# Editing a minibinder against a Fiersviridae coat protein

Target, the Fiersviridae coat protein: MPTMANITVKKNDGTTDQIWTAVQASGGDKSPAIWRNLSVGPAASFQPEMKMTSRPNGDGSVRRIEGSIDWKQYALGTDGINRKVNVGIVKFDVVVPQGMTSTDLNEFASQSSNLFGSALLKQCIKDGFAPQ

Starting design, an 82-residue helical minibinder: SDEEEEEEIEEEMASYADDLRVGLIAYQQSKGDKKEHKQYKKIILEKLAHMEAFAKVHAKNAFVRFLYRKNIRRVKRVFAEN

In silico complex, binder last:
Amino acid sequence: MPTMANITVKKNDGTTDQIWTAVQASGGDKSPAIWRNLSVGPAASFQPEMKMTSRPNGDGSVRRIEGSIDWKQYALGTDGINRKVNVGIVKFDVVVPQGMTSTDLNEFASQSSNLFGSALLKQCIKDGFAPQ
Amino acid sequence: SDEEEEEEIEEEMASYADDLRVGLIAYQQSKGDKKEHKQYKKIILEKLAHMEAFAKVHAKNAFVRFLYRKNIRRVKRVFAEN
């Protein structure tokens, strides 16, 4: 089982670090691990957040990892109060067969993650379109 | 209404305080990592500046003044100890 930790990523510029802070470790199956990006937003209600849970299926043949990332856009009102105006959302659902060979499991985990972080998929997200 | 506006102001201030609390915990826990510790200190100072700006706008609200003063003291104490 992996140990809960901060995750450091690059900003859009590809060089500047931002920390997604580990604010809650998973308490076990169905109990979420939670990260927040404390560098974004004026207050906790507007910080980008990632949640992740894990659970087995009924017969234990697979484990399922379910998670989400939200990214809140806020605007300061004329009354001096920040209000959420948009939210970007990622949802992910990973099915991990428990009988998978180590070779296939390692490539499944690595290449799936690398694809989502690829330059092409990042551009698709920015544009809001599948590649054409 | 005036009553709903005051509640929103107080909720926003509480959100700044909660954000600062989480940041201070992360700062304290990063003591063993010089790069992270420096980054969290910068984050806390920026959050405190946001809280100060909000507190100036809403200085007539007693909850806002109280919570701002409490958090200034907390930040100073944590920085002195770490």
């Amino acid at each position: 089982m992996p140990t809960m930790a901060n995750i450091t990523v690059k900003k859009n510029d590809g060089t500047t670090d931002q920390i997604w802070t580990a604010v809650q470790a998973s308490g076990g199956d169905k109990s979420p691990a939670i990260w927040r990006n404390l560098s974004v937003g004026p207050a906790a209600s507007f910080q980008p957040e990632m949640k992740m849970t894990s659970r087995p299926n009924g017969d234990g043949s697979v484990r399922r990892i379910e998670g989400s990332i939200d990214w809140k856009q806020y605007a300061l009102g004329t009354d001096g109060i920040n209000r959420k105006v948009n939210v970007g959302i990622v949802k992910f659902d990973v099915v991990v067969p428990q009988g998978m060979t180590s070779t296939d499991l390692n490539e499944f985990a690595s290449q799936s993650s690398n694809l989502f972080g690829s330059a092409l998929l990042k551009q698709c997200i920015k544009d809001g379109f599948a590649p054409q | 209404s005036d009553e709903e506006e005051e509640e929103e102001i107080e909720e926003e201030m509480a959100s700044y305080a909660d954000d600062l609390r989480v940041g201070l915990i992360a700062y304290q826990q990063s003591k063993g990592d010089k790069k992270e510790h420096k980054q969290y200190k910068k984050i806390i100072l920026e959050k405190l500046a946001h809280m100060e700006a909000f507190a100036k706008v809403h200085a007539k609200n007693a909850f806002v003044r109280f919570l701002y003063r409490k958090n200034i003291r907390r930040v100073k104490r944590v920085f002195a100890e770490n």

The site on the target combines strands (Asp17, Ile19, Thr21 and Gly80 to Asn82), loops (Asn6, Leu38, Pro42, Ala43 and Gln47) and a short helix (Ala44 to Phe46). The binder meets it with helices 1 and 2. Nothing here is measured: all structures are modelled, and each outcome comes from comparing predicted interfaces.

Every mutant is made from, and judged against, the best design so far, called the template. Residues belong to the binder unless assigned to the target.

## Ile25→Arg

Ile25→Arg ranks about level with the starting design, which remains the template. Neither side chain makes a lasting target contact from this helix 1 position. Elsewhere, His58 loses its hydrogen bond to the backbone of target Asp79, at no evident cost.

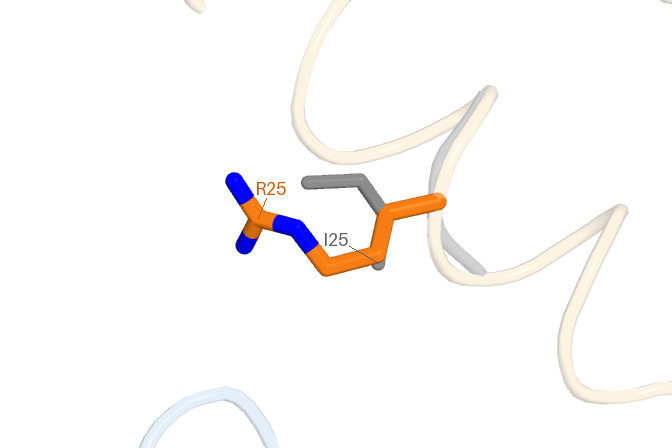
Ile25→Arg, with the old side chain gray and the new one orange; target residues, blue in the close-ups, are too distant to appear here. Each close-up shows one of several predicted models, with close polar atoms joined by dashes; some don't hold up in repeat predictions, and the text doesn't count them.

## Ile72→Ala

The predicted effect of Ile72→Ala is neutral, and the edit is not kept. This helix 3 position is out of steady contact with the target before and after, which probably explains the tolerance, although Ser15 loses a hydrogen bond to the backbone of target Ser45.

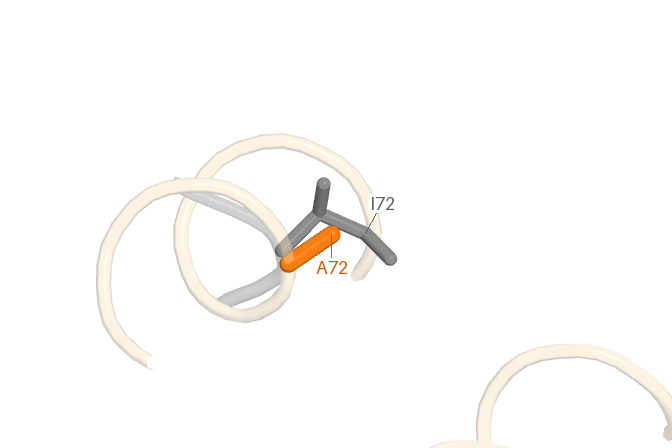
Ile72→Ala, with no target residue near enough to draw.

## Gln39→Glu

Gln39→Glu is equivalent by the score, so the template stands. Both residues lie against target Ile19 from helix 2, and neighbouring Tyr40 gains contact with target Thr21. The contact with Ile19 seems to depend more on side-chain shape than on charge.

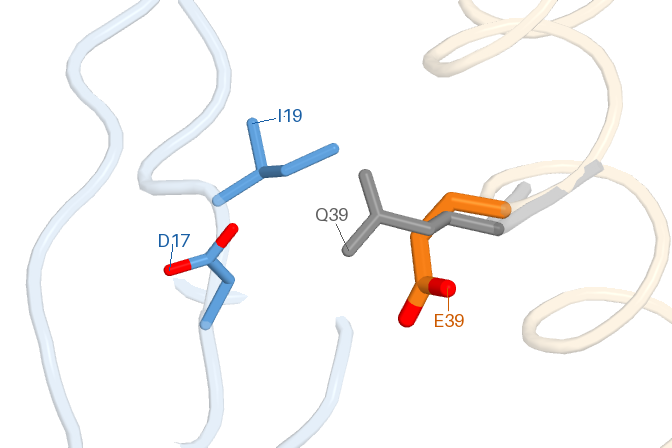
Gln39→Glu beside target Asp17 and Ile19.

## Gln29→Ala, Lys47→Leu and Tyr68→Phe

Together, Gln29→Ala, Lys47→Leu and Tyr68→Phe rank far better, and this mutant becomes the template. Only position 47, in helix 2, has steady target contact. Lysine both touches target Leu38 and hydrogen-bonds to its backbone, whereas leucine keeps just the nonpolar contact and may spare the cost of partly burying a charge.

Along helix 1, Glu5 now meets target Ile81, Asp19 forms a salt bridge with target Arg36, and Val22 reaches target Val23. Tyr16 and His58 lose their bonds to target Asn82 and Asp79, respectively. No edit is tested alone, so the credit belongs to the set.

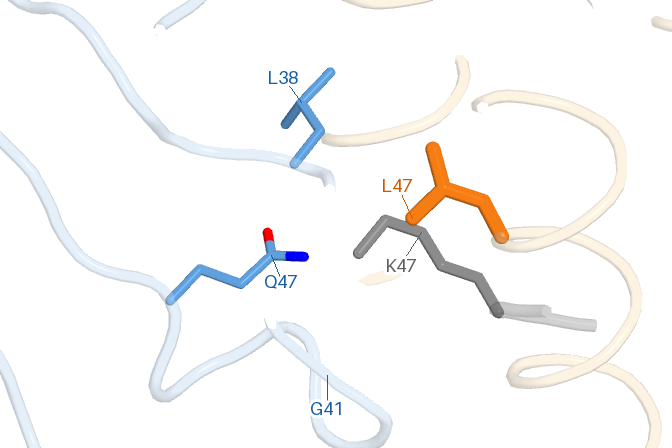
Lys47→Leu among target Leu38, Gly41 and Gln47.

## Ala26→Asn

Ala26→Asn is expected to hurt greatly and is discarded. The alanine, in helix 1, only grazes target Asn6 and Thr21, yet the mutant cannot be placed reliably on the target. The larger asparagine may crowd this spot or weaken the helix, since it favors helices much less than alanine does.

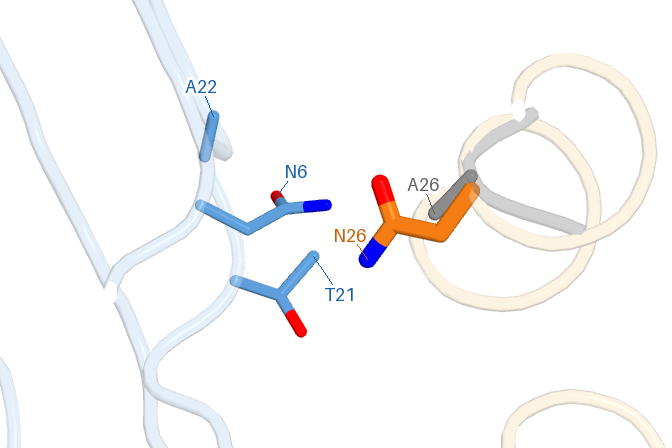
Ala26→Asn laid onto the template's pose, near target Asn6, Thr21 and Ala22.

## Glu5→Trp, Tyr16→Ile and Gly23→Trp

The predicted effect of Glu5→Trp, Tyr16→Ile and Gly23→Trp is strongly negative, and none is kept. In the template, Glu5 touches target Ile81, Tyr16 rests against target Pro42 and Ala44 and bonds to the Pro42 backbone, and Gly23 brushes target Leu38. The mutant has no dependable bound arrangement. Tryptophan may not fit where glycine faces the target, but any of these helix 1 edits could contribute.

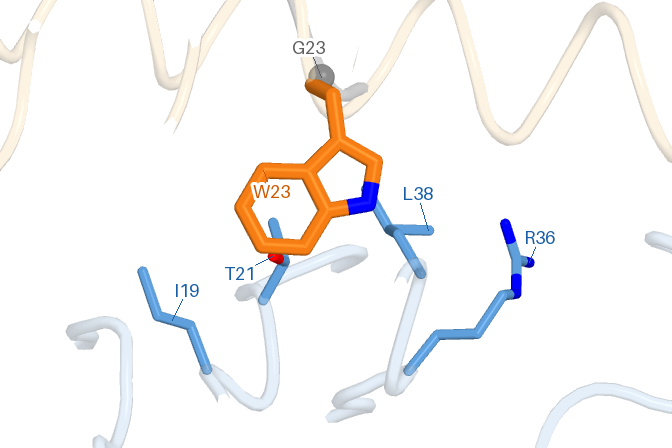
Gly23→Trp overlaid on the template's pose, with target Ile19, Thr21, Arg36 and Leu38.

## Glu8→Asn, Glu12→Leu and Gln39→Asp

With Glu8→Asn, Glu12→Leu and Gln39→Asp, the mutant is far inferior by the score and is dropped. Its position on the target is uncertain, so only the old contacts can be read: Glu8 pairs with target Arg83, Glu12 hydrogen-bonds to target Ser45 and the Ala44 backbone, and Gln39 touches target Ile19. Leucine cannot make those hydrogen bonds and the other replacements are shorter, so several losses may add up.

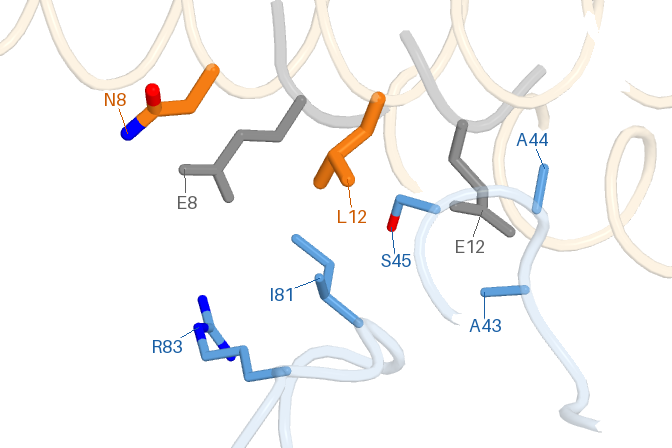
Glu12→Leu and Glu8→Asn near target Ala43, Ala44, Ser45, Ile81 and Arg83.

## Glu36→Ser

Glu36→Ser ranks far worse, leaving the template unchanged. Glutamate reaches from helix 2 to hydrogen-bond with target Asn6, while the mutant yields no trustworthy complex. Serine is probably too short to span that gap, and it may also make the helix less stable.

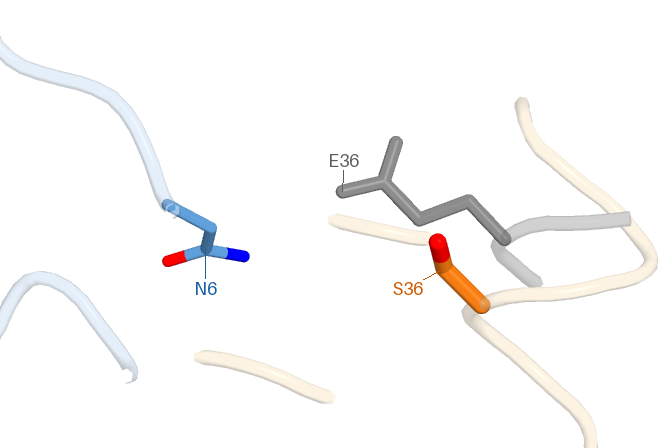
Glu36→Ser opposite target Asn6.

## Asp19→Ser

Asp19→Ser is expected to help, and it joins the template. From helix 1, aspartate forms a salt bridge with target Arg36, touches target Leu38 and hydrogen-bonds to target Gln47. Serine gives up the first two contacts, keeps the third and adds a bond to the backbone of target Ala44.

Nearby, Ser15 gains a backbone-to-backbone bond with that same Ala44, and Tyr16 bonds to target Asn82 again. A small, neutral side chain apparently lets the helix settle more closely, which seems to outweigh the salt bridge.

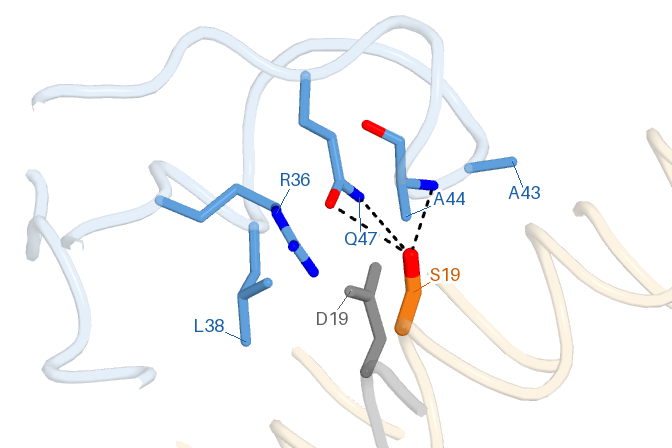
Asp19→Ser surrounded by target Arg36, Leu38, Ala43, Ala44 and Gln47.

## Ile43→Phe and His50→Asn

Ile43→Phe with His50→Asn has a large negative predicted effect, and the pair is rejected. The original helix 2 residues cover target Leu38 and Pro42, respectively, and the mutant finds no convincing placement. Phenylalanine may be too bulky and asparagine may offer too little surface, but the two effects cannot be separated.

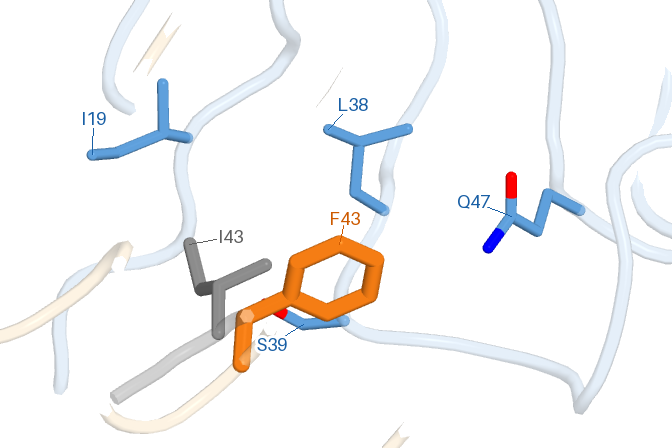
Ile43→Phe with target Ile19, Leu38, Ser39 and Gln47.

## Ile43→Pro and Leu47→Met

The mutant carrying Ile43→Pro and Leu47→Met ranks far worse and is set aside. Position 43 shifts from target Leu38 to Ser39, while methionine meets Leu38 more firmly than the template's leucine does. On helix 1, Ser19 loses both hydrogen bonds and Glu12 leaves target Phe46. Proline lacks the backbone NH that a helix needs, so a distortion of helix 2 could account for these distant losses.

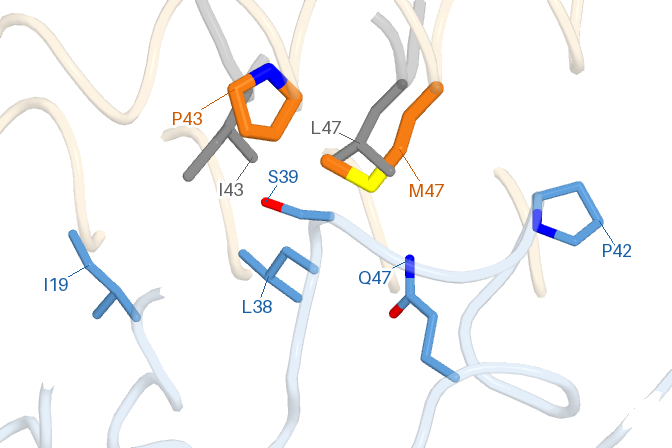
Leu47→Met and Ile43→Pro facing target Ile19, Leu38, Ser39, Pro42 and Gln47.

## Glu12→Ile and Val22→Ile

Combining Glu12→Ile and Val22→Ile is expected to hurt badly, so neither is retained. Position 22 still touches target Val23 and Leu38. Position 12 trades contact with target Phe46, and hydrogen bonds to the side chain and backbone of target Asn82, for contact with target Ile81. Ile9, Asp18 and His58 also lose interactions. These changes point toward position 12, without clearing the other edit.

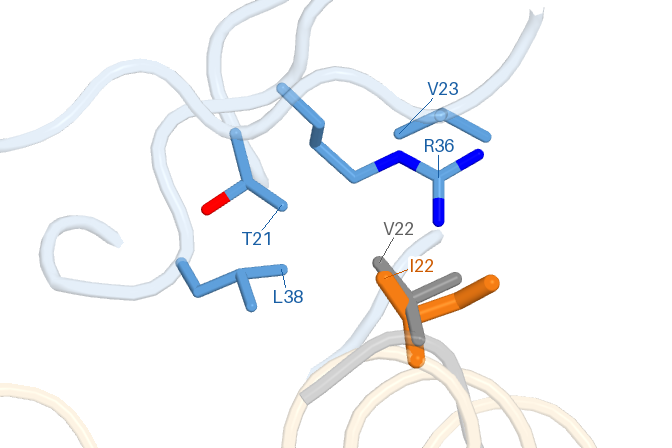
Val22→Ile beside target Thr21, Val23, Arg36 and Leu38.

## Glu12→Leu

On its own, Glu12→Leu is inferior by the score and is not carried forward. Leucine lies against target Phe46 and Ile81 but cannot hydrogen-bond to target Asn82. His58 also loses hold of target Gly80, and Ser19 loses its bond to target Ala44. This isolated edit suggests that nonpolar contact cannot substitute for a polar tip at position 12.

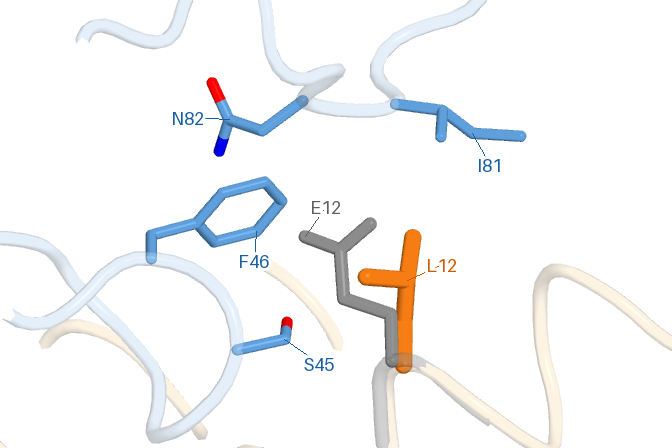
Glu12→Leu among target Ser45, Phe46, Ile81 and Asn82.

## Glu8→Asp and Glu12→Asp

For Glu8→Asp with Glu12→Asp, the predicted effect is strongly negative, and the template holds. Each edit keeps the charge but removes one methylene group. Asp8 loses target Ile81 and the salt bridge to target Arg83, while Asp12 only skims target Ile81 and Asn82, without the former hydrogen bonds. Reach appears to matter at this end of helix 1.

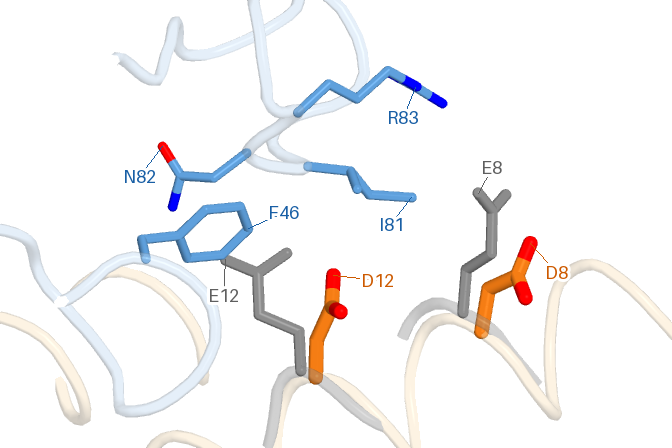
Glu12→Asp and Glu8→Asp near target Phe46, Ile81, Asn82 and Arg83.

## Glu8→Asp, Tyr16→Ala and Phe54→Leu

Glu8→Asp, Tyr16→Ala and Phe54→Leu together rank far worse and are all discarded. Asp8 keeps target Ile81 but loses the Arg83 salt bridge. Ala16 retains target Ala43 while losing Pro42 and the bond to Asn82. Position 54, in helix 2, is only faintly in touch with target Gly80 either way. The lost ring at 16 is a plausible cause, though not an isolated one.

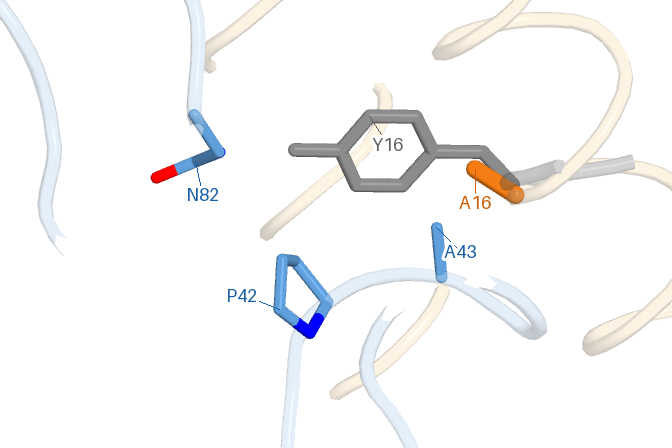
Tyr16→Ala with target Pro42, Ala43 and Asn82.

## Tyr16→Ile and His58→Leu

Tyr16→Ile paired with His58→Leu is far inferior by the score, and the template is retained. Like alanine, isoleucine at 16 keeps only target Ala43, suggesting that nonpolar bulk does not replace a ring with a polar edge. In helix 2, Leu58 cannot reproduce histidine's bond to the backbone of target Gly80 and hardly reaches that residue. Ser19 loses both hydrogen bonds as well.

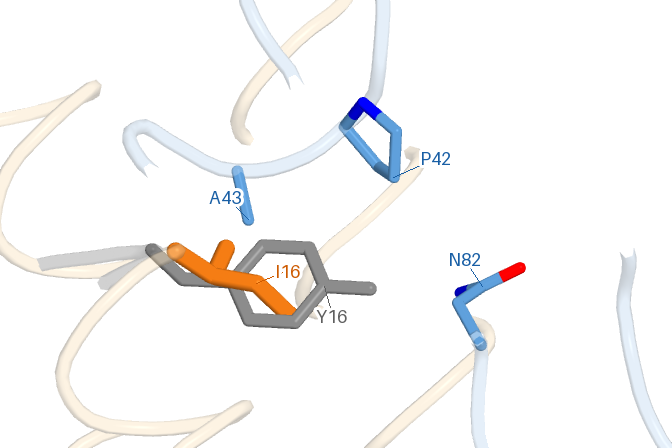
Tyr16→Ile beside target Pro42, Ala43 and Asn82.

## Tyr40→Gln and His58→Asn

A large negative effect is predicted for Tyr40→Gln with His58→Asn, so both are dropped. Tyr40 covers target Ile19 and Thr21 and hydrogen-bonds to target Asn6 and Thr21, while His58 holds target Gly80. The mutant's docking is unresolved. Amides can still hydrogen-bond, but probably lack the reach and surface of these rings.

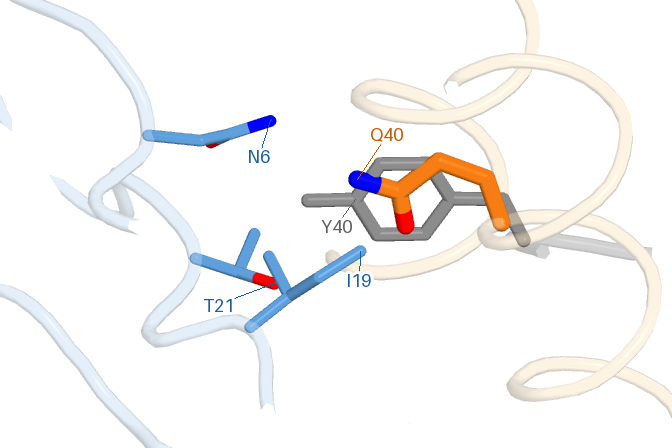
Tyr40→Gln facing target Asn6, Ile19 and Thr21.

## Ile9→Val, Ser19→Asp and Tyr40→Ser

The set Ile9→Val, Ser19→Asp and Tyr40→Ser is expected to hurt severely and is not adopted. No reliable complex emerges. Valine shortens the side chain that meets target Ile81, aspartate reverses a favorable edit, and serine removes the ring over target Ile19 and Thr21. Earlier templates dock with Asp19, so that reversal alone is unlikely to explain the result.

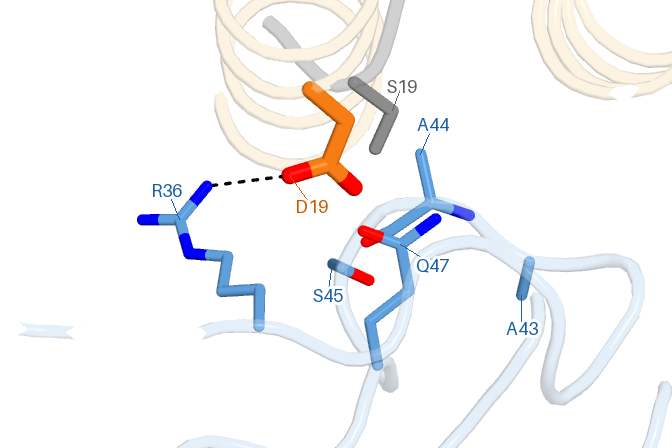
Ser19→Asp among target Arg36, Ala43, Ala44, Ser45 and Gln47.

## Glu12→Gln and Tyr16→His

Glu12→Gln with Tyr16→His is superior by the score and becomes the template. Glutamine matches glutamate in length and preserves the contact with target Phe46 and the bonds to target Asn82, so a charge seems unnecessary there. Histidine still lies against target Pro42 and Ala43, and bonds to the Pro42 backbone instead of Asn82.

The gain comes although Glu8 loses its salt bridge to target Arg83 and Ser19 exchanges its bond to target Ala44 for plain contact. Both edits preserve reach and hydrogen bonding, but neither can be credited alone.

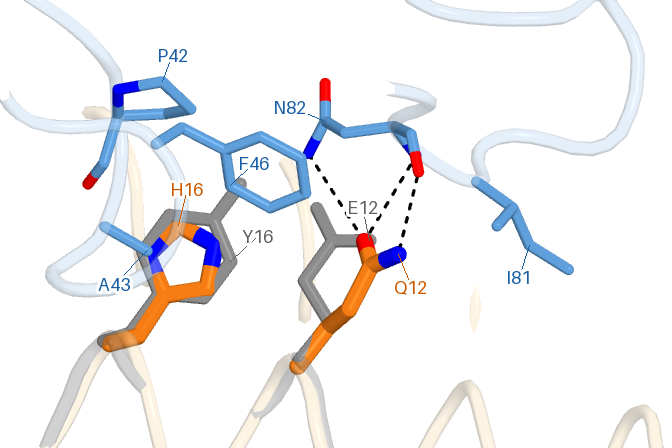
Glu12→Gln and Tyr16→His with target Pro42, Ala43, Phe46, Ile81 and Asn82.

## The resulting design

The best design overall: SDEEEEEEIEEQMASHADSLRVGLIAYQASKGDKKEHKQYKKIILELLAHMEAFAKVHAKNAFVRFLFRKNIRRVKRVFAEN

It carries Glu12→Gln, Tyr16→His, Asp19→Ser, Gln29→Ala, Lys47→Leu and Tyr68→Phe. It ranks far better than the starting design, and its interface is predicted with confidence.

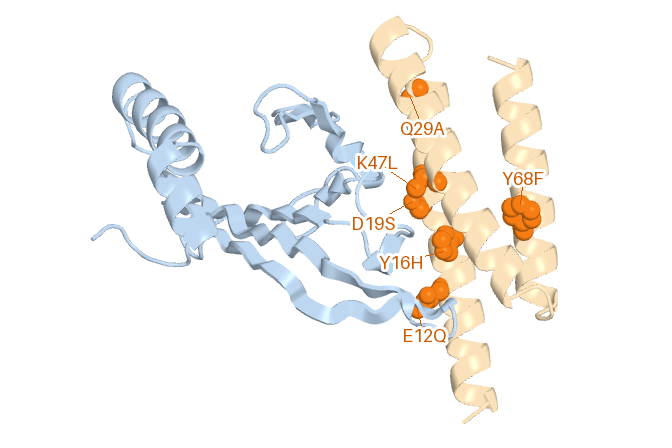
The whole final complex, with the target pale blue, the binder pale orange and the side chains that differ from the start as orange spheres.

## What this target wants from a binder

On helix 1, the predictions favor a long polar side chain at 12 to reach target Asn82, a hydrogen-bonding ring at 16 over target Pro42 and Ala43, and a small neutral residue at 19 beside target Ala44 and Gln47. Ser15 bonds to target Ala44 and Ser45, while Ile9 and Val22 supply nonpolar contact. Position 26 fares better with alanine than asparagine.

On helix 2, they favor keeping Glu36 for target Asn6. Tyr40 over target Ile19 and Thr21, Ile43 against target Leu38, His50 on target Pro42 and His58 at target Gly80 also appear worth preserving, and leucine suits position 47, though this evidence comes from combined edits.

The predictions disfavor nonpolar or shortened residues at 12, loss of the rings at 16, 40 and 58, and probably bulk at 23 or proline within helix 2. Salt bridges to target Arg36 and Arg83 can be lost in a mutant that ranks better, so the modelled interface seems to reward close fit and well-placed hydrogen bonds more than charge.